# Side-chain changes in a minibinder against a Haematobacter TetR family regulator

The binder covers a largely helical surface of its target, a TetR family transcriptional regulator from Haematobacter. This surface is mostly nonpolar, with polar and charged residues along its margins.

Target sequence: MPNDDPQRPATRGPSLAKTQRTQTAILDAAMAEFLEHGVSGARMDRIAHRAGMAKGTPYRYYPTKEALFEGVVERAMDERNALRDTPVFLPEETLGQHFRRVMLPVAEQLEASGRASLARLVLAEGGASRFLAETYFRRIYEPTNTYISTAIRMGIARGEACDPRLADNPQLLVASLWVAMIEGGVLNPGEGISAARLLELQISFFFP

Starting binder sequence: MSDSDEDEELERKIMISELIEEFEDAKREYKEEKREADGSEDSFERLFRAWVKLLFRAVRLIPAILRVYARQRR

Backbone model:
Amino acid sequence: MPNDDPQRPATRGPSLAKTQRTQTAILDAAMAEFLEHGVSGARMDRIAHRAGMAKGTPYRYYPTKEALFEGVVERAMDERNALRDTPVFLPEETLGQHFRRVMLPVAEQLEASGRASLARLVLAEGGASRFLAETYFRRIYEPTNTYISTAIRMGIARGEACDPRLADNPQLLVASLWVAMIEGGVLNPGEGISAARLLELQISFFFP
Amino acid sequence: MSDSDEDEELERKIMISELIEEFEDAKREYKEEKREADGSEDSFERLFRAWVKLLFRAVRLIPAILRVYARQRR
């Protein structure tokens, strides 16, 4: 039975919550389609079908599959710890404490956030899709490395004892995440190494 | 320290030095390809290959470094 009570409080048009639920459903379906067929092979009509929607519905939110892929990337980067802003230290926070605070939550959510899926997709398809690779580099790879380098340089400038070569090699700090994503998602499905545990070990050695 | 322990330590140092050198070479190649990128498909393909190489060199190096650090902390 529909609830068409005319006495309920006025709401202007479709709610933001309903729009967000529709967008979430489209983004979930899009990720599944991208993982199965790549960005080049993905089809908007299959995305609509996966989402349980009419063929035209995703176009109302995302005019192209490229726009939809940008939406998937943005959602994955919309985690609380974005690693793309200027680093901000808490009072008396050391480098090790800082990286535990900002990186371990990301490492624990790699699969659930979609970051691991995006990383594997770029590795598999980035050589054949300039759009995919450049979007990943611009939105994820470069900001993350810049964040790490900047944070380390800030800690050294504040007088922390840290090997200054680590600031020039931010790739080393994220490599533990890649080890876990490659071992568990590619080489040994179902036997994944804990990314958070490996990263914690690495932080303890680099920033004692 | 026995001769066997000294030989194992030297072999370990050589292996880690080779991995570091390979990582540094990959990093230089990546930076050069990024600097020389001109928007062409050929330059993009070289840049992407250099990036994949750099990624895998870092993946190889980290377990070796962590293994050394764990022993030295004892």
């Amino acid at each position: 039975m529909p609830n068409d009570d005319p006495q309920r409080p006025a709401t202007r048009g479709p709610s933001l919550a309903k729009t967000q639920r529709t967008q979430t459903a489209i983004l979930d379906a899009a990720m599944a389609e991208f993982l199965e067929h790549g960005v080049s092979g993905a089809r908007m009509d299959r995305i609509a079908h996966r989402a349980g929607m009419a063929k035209g519905t995703p176009y109302r939110y995302y005019p192209t599959k490229e726009a939809l892929f940008e939406g998937v990337v943005e959602r994955a980067m919309d985690e609380r710890n974005a690693l793309r802003d200027t680093p901000v230290f808490l009072p008396e926070e050391t480098l090790g404490q800082h990286f535990r605070r900002v990186m371990l939550p990301v490492a624990e959510q790699l699969e659930a956030s979609g970051r691991a899926s995006l990383a594997r997709l770029v590795l598999a398809e980035g050589g054949a899709s300039r759009f995919l690779a450049e979007t990943y580099f611009r939105r994820i790879y470069e900001p993350t490395n810049t964040y790490i380098s900047t944070a380390i340089r800030m800690g050294i400038a504040r007088g922390e004892a840290c090997d200054p070569r680590l600031a020039d090699n931010p790739q080393l700090l994220v490599a533990s995440l890649w080890v876990a994503m490659i071992e568990g998602g590619v080489l040994n499905p179902g036997e994944g190494i804990s990314a958070a545990r490996l990263l914690e070990l690495q932080i303890s050695f680099f920033f004692p | 320290m026995s001769d066997s322990d000294e030989d194992e330590e030297l072999e370990r140092k050589i292996m880690i030095s080779e991995l570091i050198e390979e990582f540094e070479d990959a990093k230089r190649e990546y930076k050069e390809e990024k600097r020389e990128a001109d928007g062409s498909e050929d330059s993009f393909e070289r840049l992407f290959r250099a990036w994949v190489k750099l990624l895998f060199r870092a993946v190889r190096l980290i377990p070796a470094i962590l293994r050394v650090y764990a022993r030295q902390r004892r």

The 74-residue binder lays its second helix across the target, from R130 at one end to F205 at the other, while its first helix reaches E142, D168 and N169. Residues numbered above 74 always belong to the target. All structures and changes in binding described here are computed, not measured. Each round modifies the working design, meaning the best so far.

## Round 1

The first variant carries F to Y at position 44, F to T at 48, W to K at 51 and R to I at 73. It is predicted to be a far weaker binder, and is dropped. Originally, binder F48 and W51 both rest against target V122 and F137. The variant has no reliable pose, but exchanging these rings for polar groups plausibly strips away nonpolar packing.

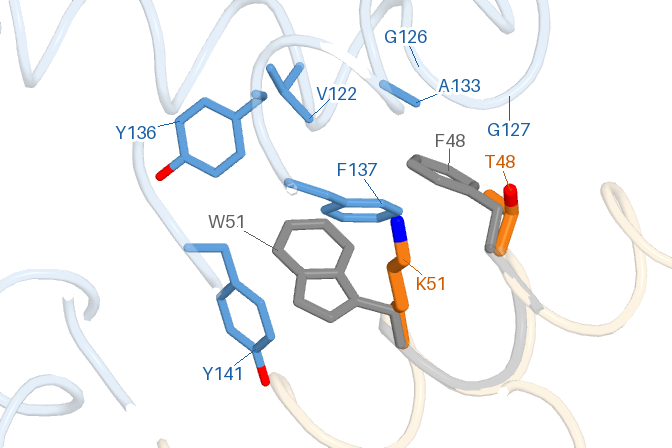
F to T at 48 and W to K at 51, overlaid on the earlier pose near target V122, F137 and Y141, with old side chains gray, new ones orange and target residues blue. In every panel, a dashed line is a polar contact in that particular model; the text goes by what most predictions agree on, which may be fewer bonds.

## Round 2

Changing K to T at position 27, F to Q at 48, L to Y at 66 and Y to W at 69 is expected to make the binder hold much less tightly. It cannot be docked with confidence and is discarded. Threonine may be too short for K27's hydrogen bonds to target D168 and N169, and glutamine too polar for F48's site.

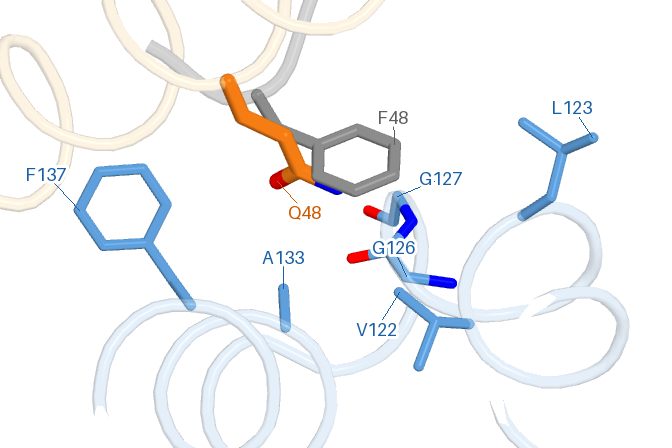
F to Q at 48, near target V122, A133 and F137.

## Round 3

Combining E to K at position 24, F to Y at 44, F to W at 48 and L to Y at 55 makes predicted binding far weaker. The set is rejected, its placement unresolved. Binder F48 lies against target G126 and G127, so close to the backbone that tryptophan might not fit. Tyrosine could likewise crowd target W178, which L55 touches.

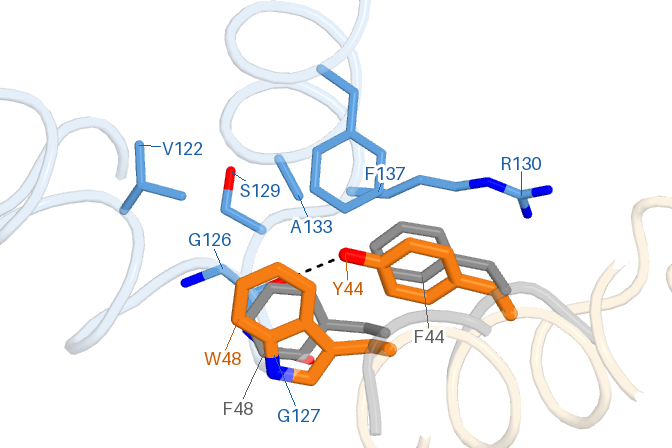
F to W at 48 and F to Y at 44, near target G127, R130 and F137.

## Round 4

Within the binder, F to H at position 48 and L to F at 66 sharply decrease computed affinity, and neither is kept. H48 stays against target G126 and G127 and hydrogen-bonds to the G127 backbone, but loses V122, A133 and F137. F66 retains leucine's partners and adds L201. The new hydrogen bond probably cannot repay the lost nonpolar contact, although F66 may also contribute.

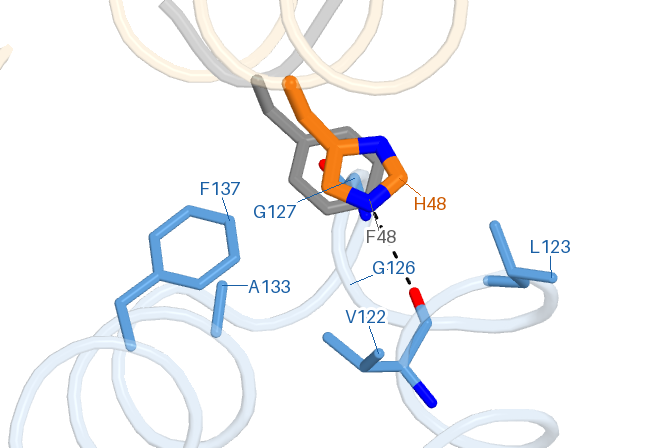
F to H at 48, near target G126, G127 and F137.

## Round 5

This variant takes E to K at position 45 and V to M at 59. It is predicted to be the stronger binder and becomes the working design. Where valine touches only target V179, the longer, flexible methionine also reaches W178 and I182, while binder F56 gives up I182. K45 merely grazes target G127, so better filling at 59 is the likelier cause.

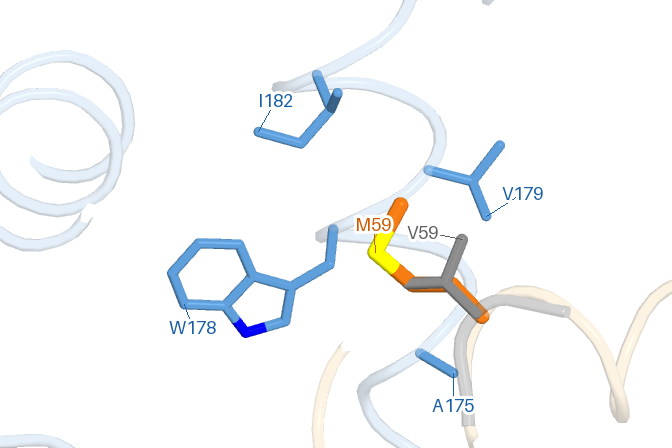
V to M at 59, near target W178, V179 and I182.

## Round 6

Together, S to T at position 40, F to L at 44, F to Y at 56 and A to M at 58 are modelled to loosen the binder's grip greatly. All are set aside, and no dependable pose emerges. Leucine may cover target G127, R130 and A133 less well than F44 does, and methionine may crowd the space between A58 and target A175.

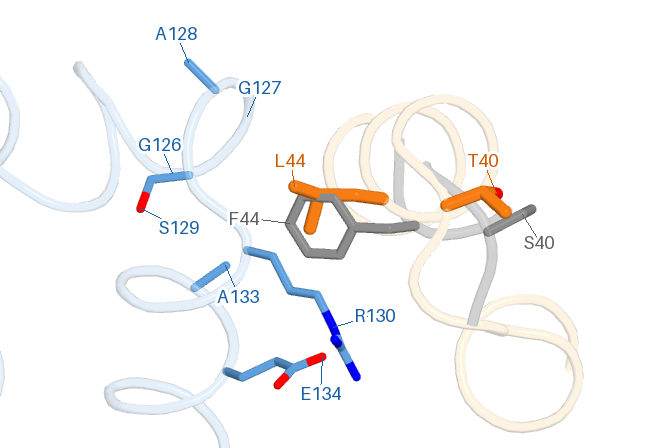
F to L at 44 and S to T at 40, near target R130 and A133.

## Round 7

Introducing K to H at position 34 and M to Y at 59 makes expected binding much weaker, so the working design stands. The variant's position is uncertain. Histidine, shorter and mostly neutral, would struggle to replace K34's salt bridge with target E142. A rigid tyrosine may also fit poorly where methionine bends among W178, V179 and I182.

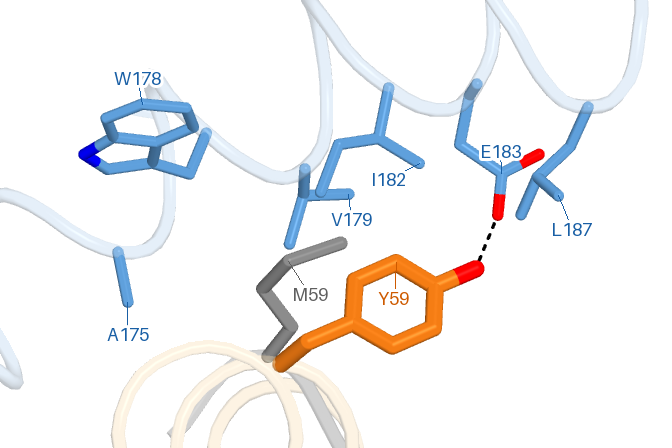
M to Y at 59, near target W178, V179 and I182.

## Round 8

The changes L to F at position 55, F to Y at 56, L to M at 66 and Y to F at 69 greatly reduce predicted affinity and are not retained. The original residues touch target W178, L123 and the patch around F205. These are chemically mild substitutions, and without a trustworthy pose the loss remains unexplained.

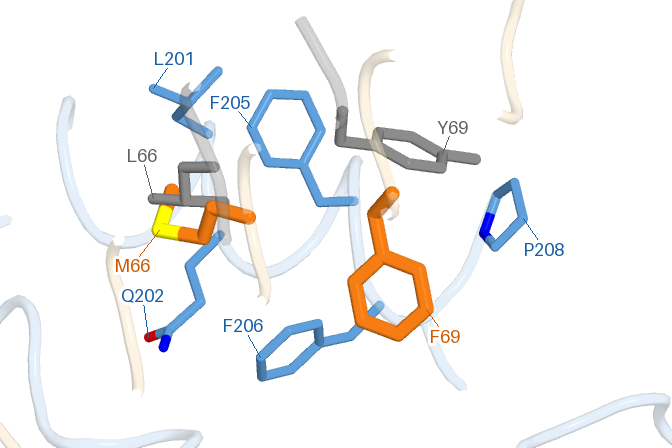
L to M at 66 and Y to F at 69, near target L201, Q202 and F205.

## Round 9

Built with L to R at position 55 and L to F at 66, this variant is computed to be the far weaker binder and is dropped. R55 keeps target W178 and adds a hydrogen bond to Y141, F66 keeps leucine's partners, and binder I62 loses target L172. Partly burying a charge may be costly. However, F66 also appears in round 4 and cannot be excluded as a cause.

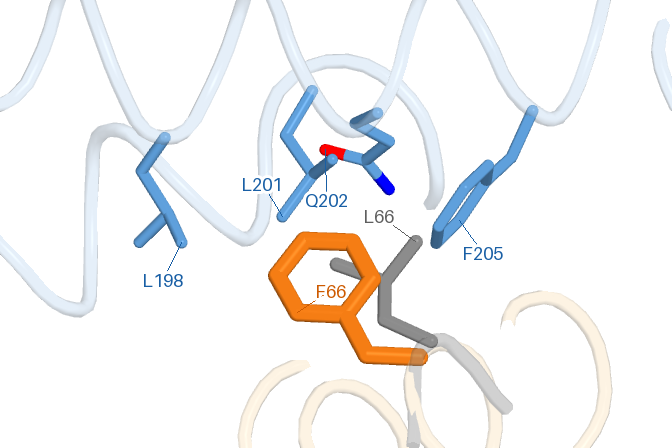
L to F at 66, near target L201, Q202 and F205.

## Round 10

With E to S at position 41 and F to I at 48, the binder is predicted to stick much less tightly. The pair yields no credible pose and is rejected. Binder E41 only brushes target R130 in the working design, which directs suspicion toward 48. Isoleucine is nonpolar, but its branched shape may not span the site as a flat ring does.

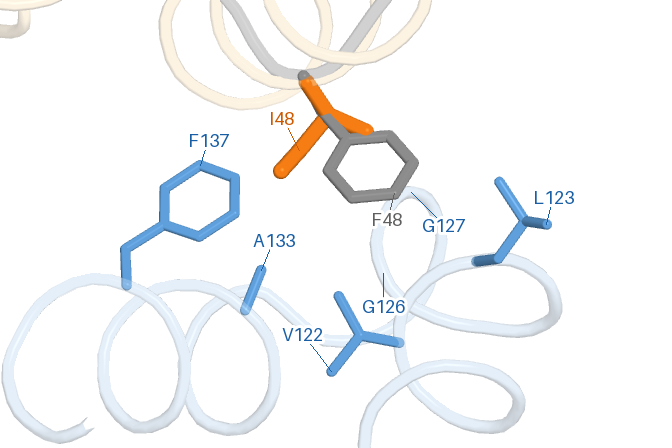
F to I at 48, near target V122, G126 and F137.

## Round 11

Pairing F to E at position 48 with L to Q at 54 makes modelled binding far weaker, and both are discarded. Binder L54 has only marginal contact with target Y141 and Q171. Although the variant cannot be placed reliably, a carboxylate would be poorly compensated among F48's uncharged neighbours.

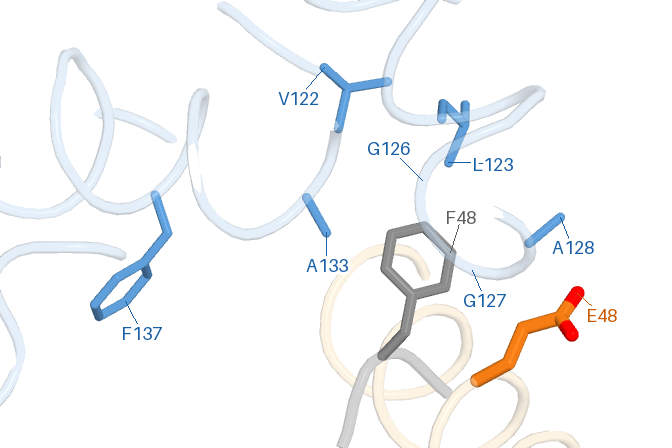
F to E at 48, near target V122, A133 and F137.

## Round 12

The changes F to L at position 44, F to G at 48, A to G at 58 and I to A at 65 lower expected affinity steeply. None is kept, and the pose is indeterminate. Losing both rings probably uncovers target G127 and A133, and the glycines may destabilize the binder's second helix.

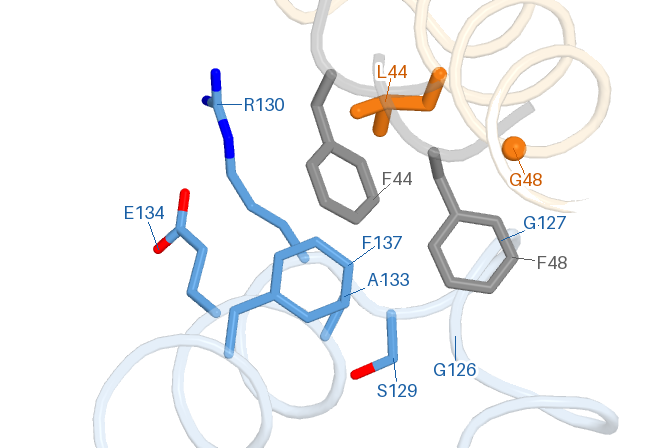
F to L at 44 and F to G at 48, near target G127, A133 and F137.

## Round 13

This variant has E to M at position 24, K to L at 34, L to A at 55 and L to I at 66. It is predicted to be a much weaker binder and is abandoned. The salt bridge to target E142 disappears, A55 falls short of W178, and I66 exchanges L201, Q202 and F205 for L198. Position 24 still just skims N169. The penalty may be spread over these losses.

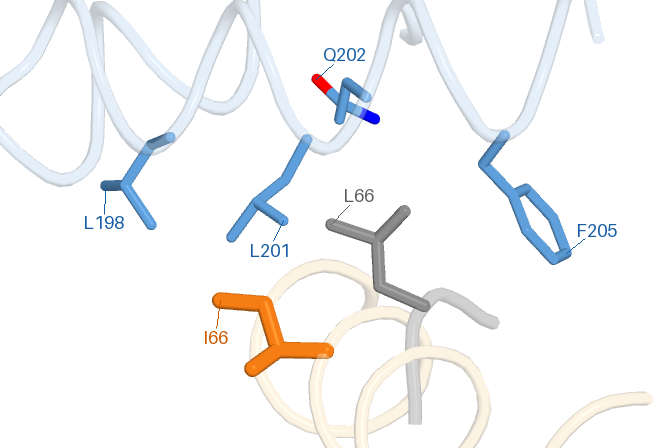
L to I at 66, near target L198, L201 and F205.

## Round 14

Changing F to V at position 48 and W to M at 51 is computed to make the binder adhere far less tightly. The variant has no settled pose and is dropped. Binder W51 spans target V122, L123, F137, Y141 and W178, next to F48. Both replacements are hydrophobic, which suggests that ring size and shape matter in this region.

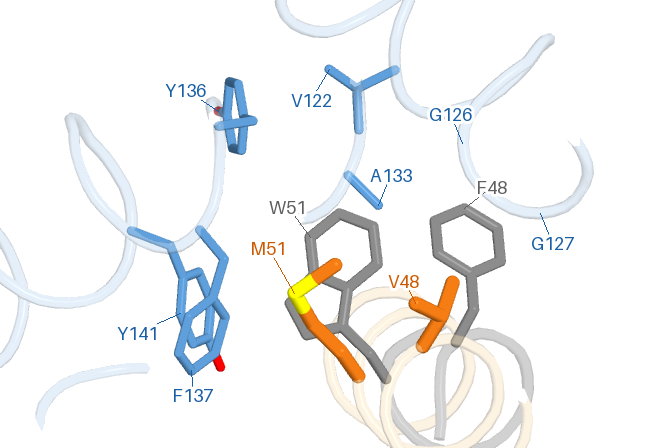
W to M at 51 and F to V at 48, near target V122, F137 and Y141.

## Round 15

Combining F to Y at position 23 with S to G at 40 makes predicted binding stronger, and both enter the working design. Y23 keeps the ring's contacts with target N169 and L172, reaches Q171, and hydrogen-bonds to N169 and Q171. G40 preserves the backbone hydrogen bond to R130, and packing shifts a little elsewhere. A hydroxyl suited to this amide-rich margin is a plausible source of the gain, though it is not tested alone.

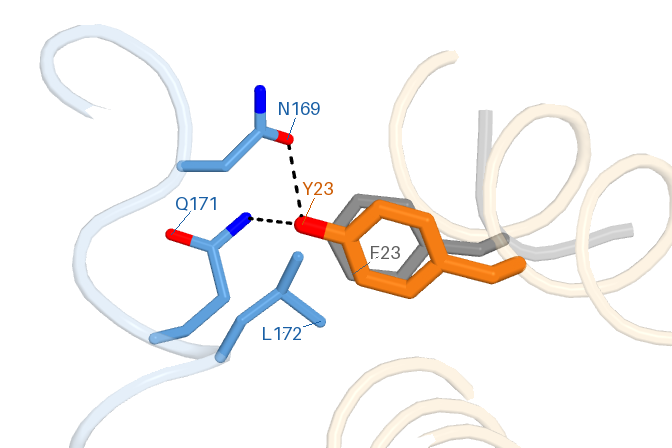
F to Y at 23, near target N169, Q171 and L172.

## Round 16

Within the binder, F to I at position 56, P to A at 63, L to V at 66 and Y to G at 69 leave computed affinity about the same. They are not adopted. Positions 56 and 63 release target L123 and V179, and binder V52 also loses L123. V66 retains only L201 and Q202, while G69 forfeits a hydrogen bond to the S204 backbone and scarcely meets F205. These contacts may be dispensable, or removing a helical proline may offset their loss.

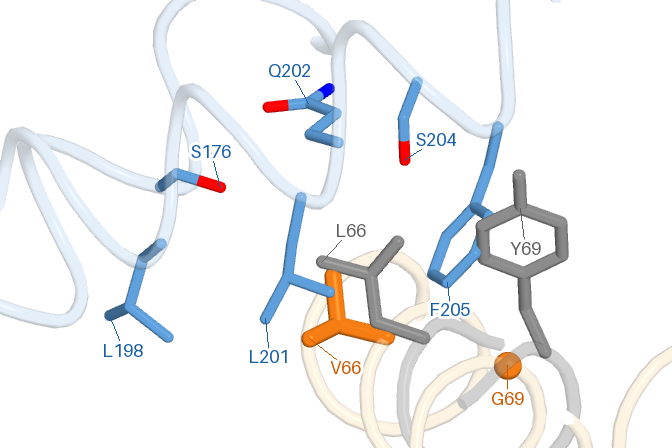
L to V at 66 and Y to G at 69, near target L201, S204 and F205.

## Round 17

The variant with G to W at position 40 and R to I at 73 is expected to be the far weaker binder, and is rejected. W40 loses the backbone hydrogen bond to target R130 and only grazes that residue. I73 gives up arginine's faint contacts with L201 and S204. These small differences do not readily explain the size of the drop, though tryptophan might distort the binder's loop.

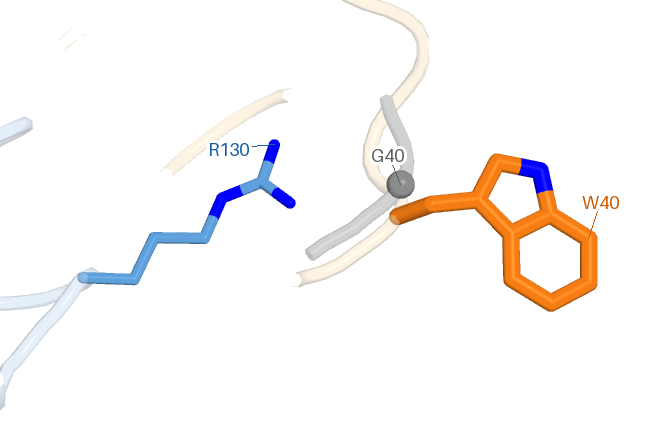
G to W at 40, near target R130.

## Round 18

Together, A to Y at position 37, L to Y at 47, L to I at 55 and P to K at 63 are predicted to make the binder stick more tightly. All are carried forward. Positions 37 and 47 previously have no steady partner; now Y37 hydrogen-bonds to target E134 and Y47 rests on F137. I55 adds Y141 to W178, and K63 keeps V179 while forming a salt bridge with E183. The interface broadens despite losing G40's hydrogen bond to R130, but no single change can be credited.

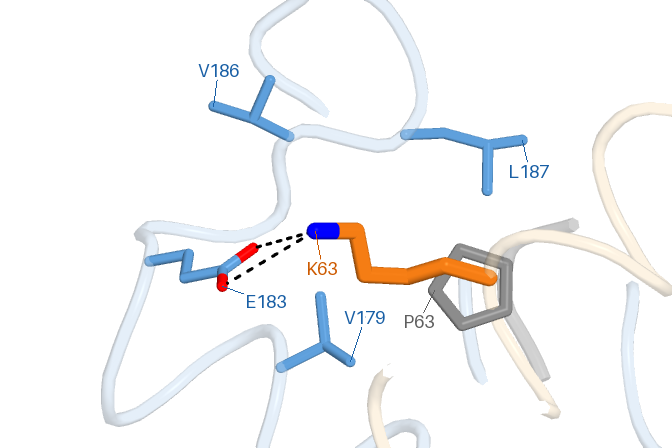
P to K at 63, near target V179 and E183.

## The resulting design

The best design overall accumulates the changes of rounds 5, 15 and 18. It has a confidently modelled interface and is predicted to bind far more strongly than the starting binder.

Final binder sequence: MSDSDEDEELERKIMISELIEEYEDAKREYKEEKREYDGGEDSFKRYFRAWVKLIFRAMRLIKAILRVYARQRR

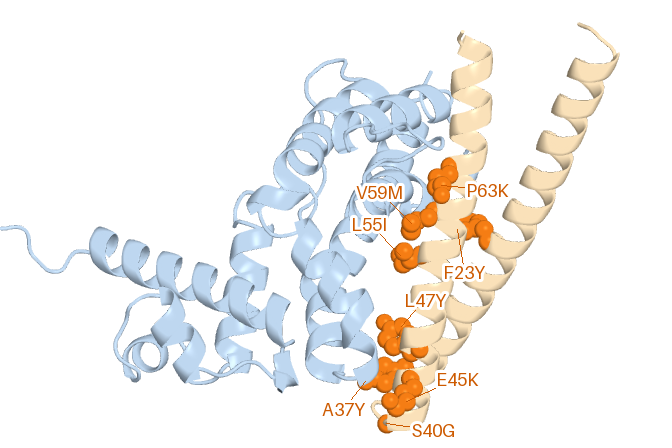
The final complex, with the target pale blue, the binder pale orange and side chains that differ from the start as orange spheres.

## What the target wants

The predictions favor an aromatic core of binder F48 and W51 over target V122 and F137, with F44 alongside. Every variant replacing any of these is predicted to bind far more weakly, although each also carries other changes. Nearby, the preferred side chains are aliphatic: leucine or isoleucine at 55 against target W178, and methionine at 59 reaching V179 and I182.

At the margins, the models favor residues that combine packing with polar pairing: binder Y23 with target N169 and Q171, Y37 with E134, and K63 with E183. They also support keeping K34 opposite E142 and adding Y47 over F137. The packing of binder 56, 66 and 69 appears more negotiable, since one variant trims all three at about the same predicted affinity.

The predictions argue against polar, smaller or larger replacements at 48, charge or alanine at 55, aromatic rings at 55, 59 or 66, and bulk at loop position 40. Because changes always arrive in groups, these preferences are inferences about each position.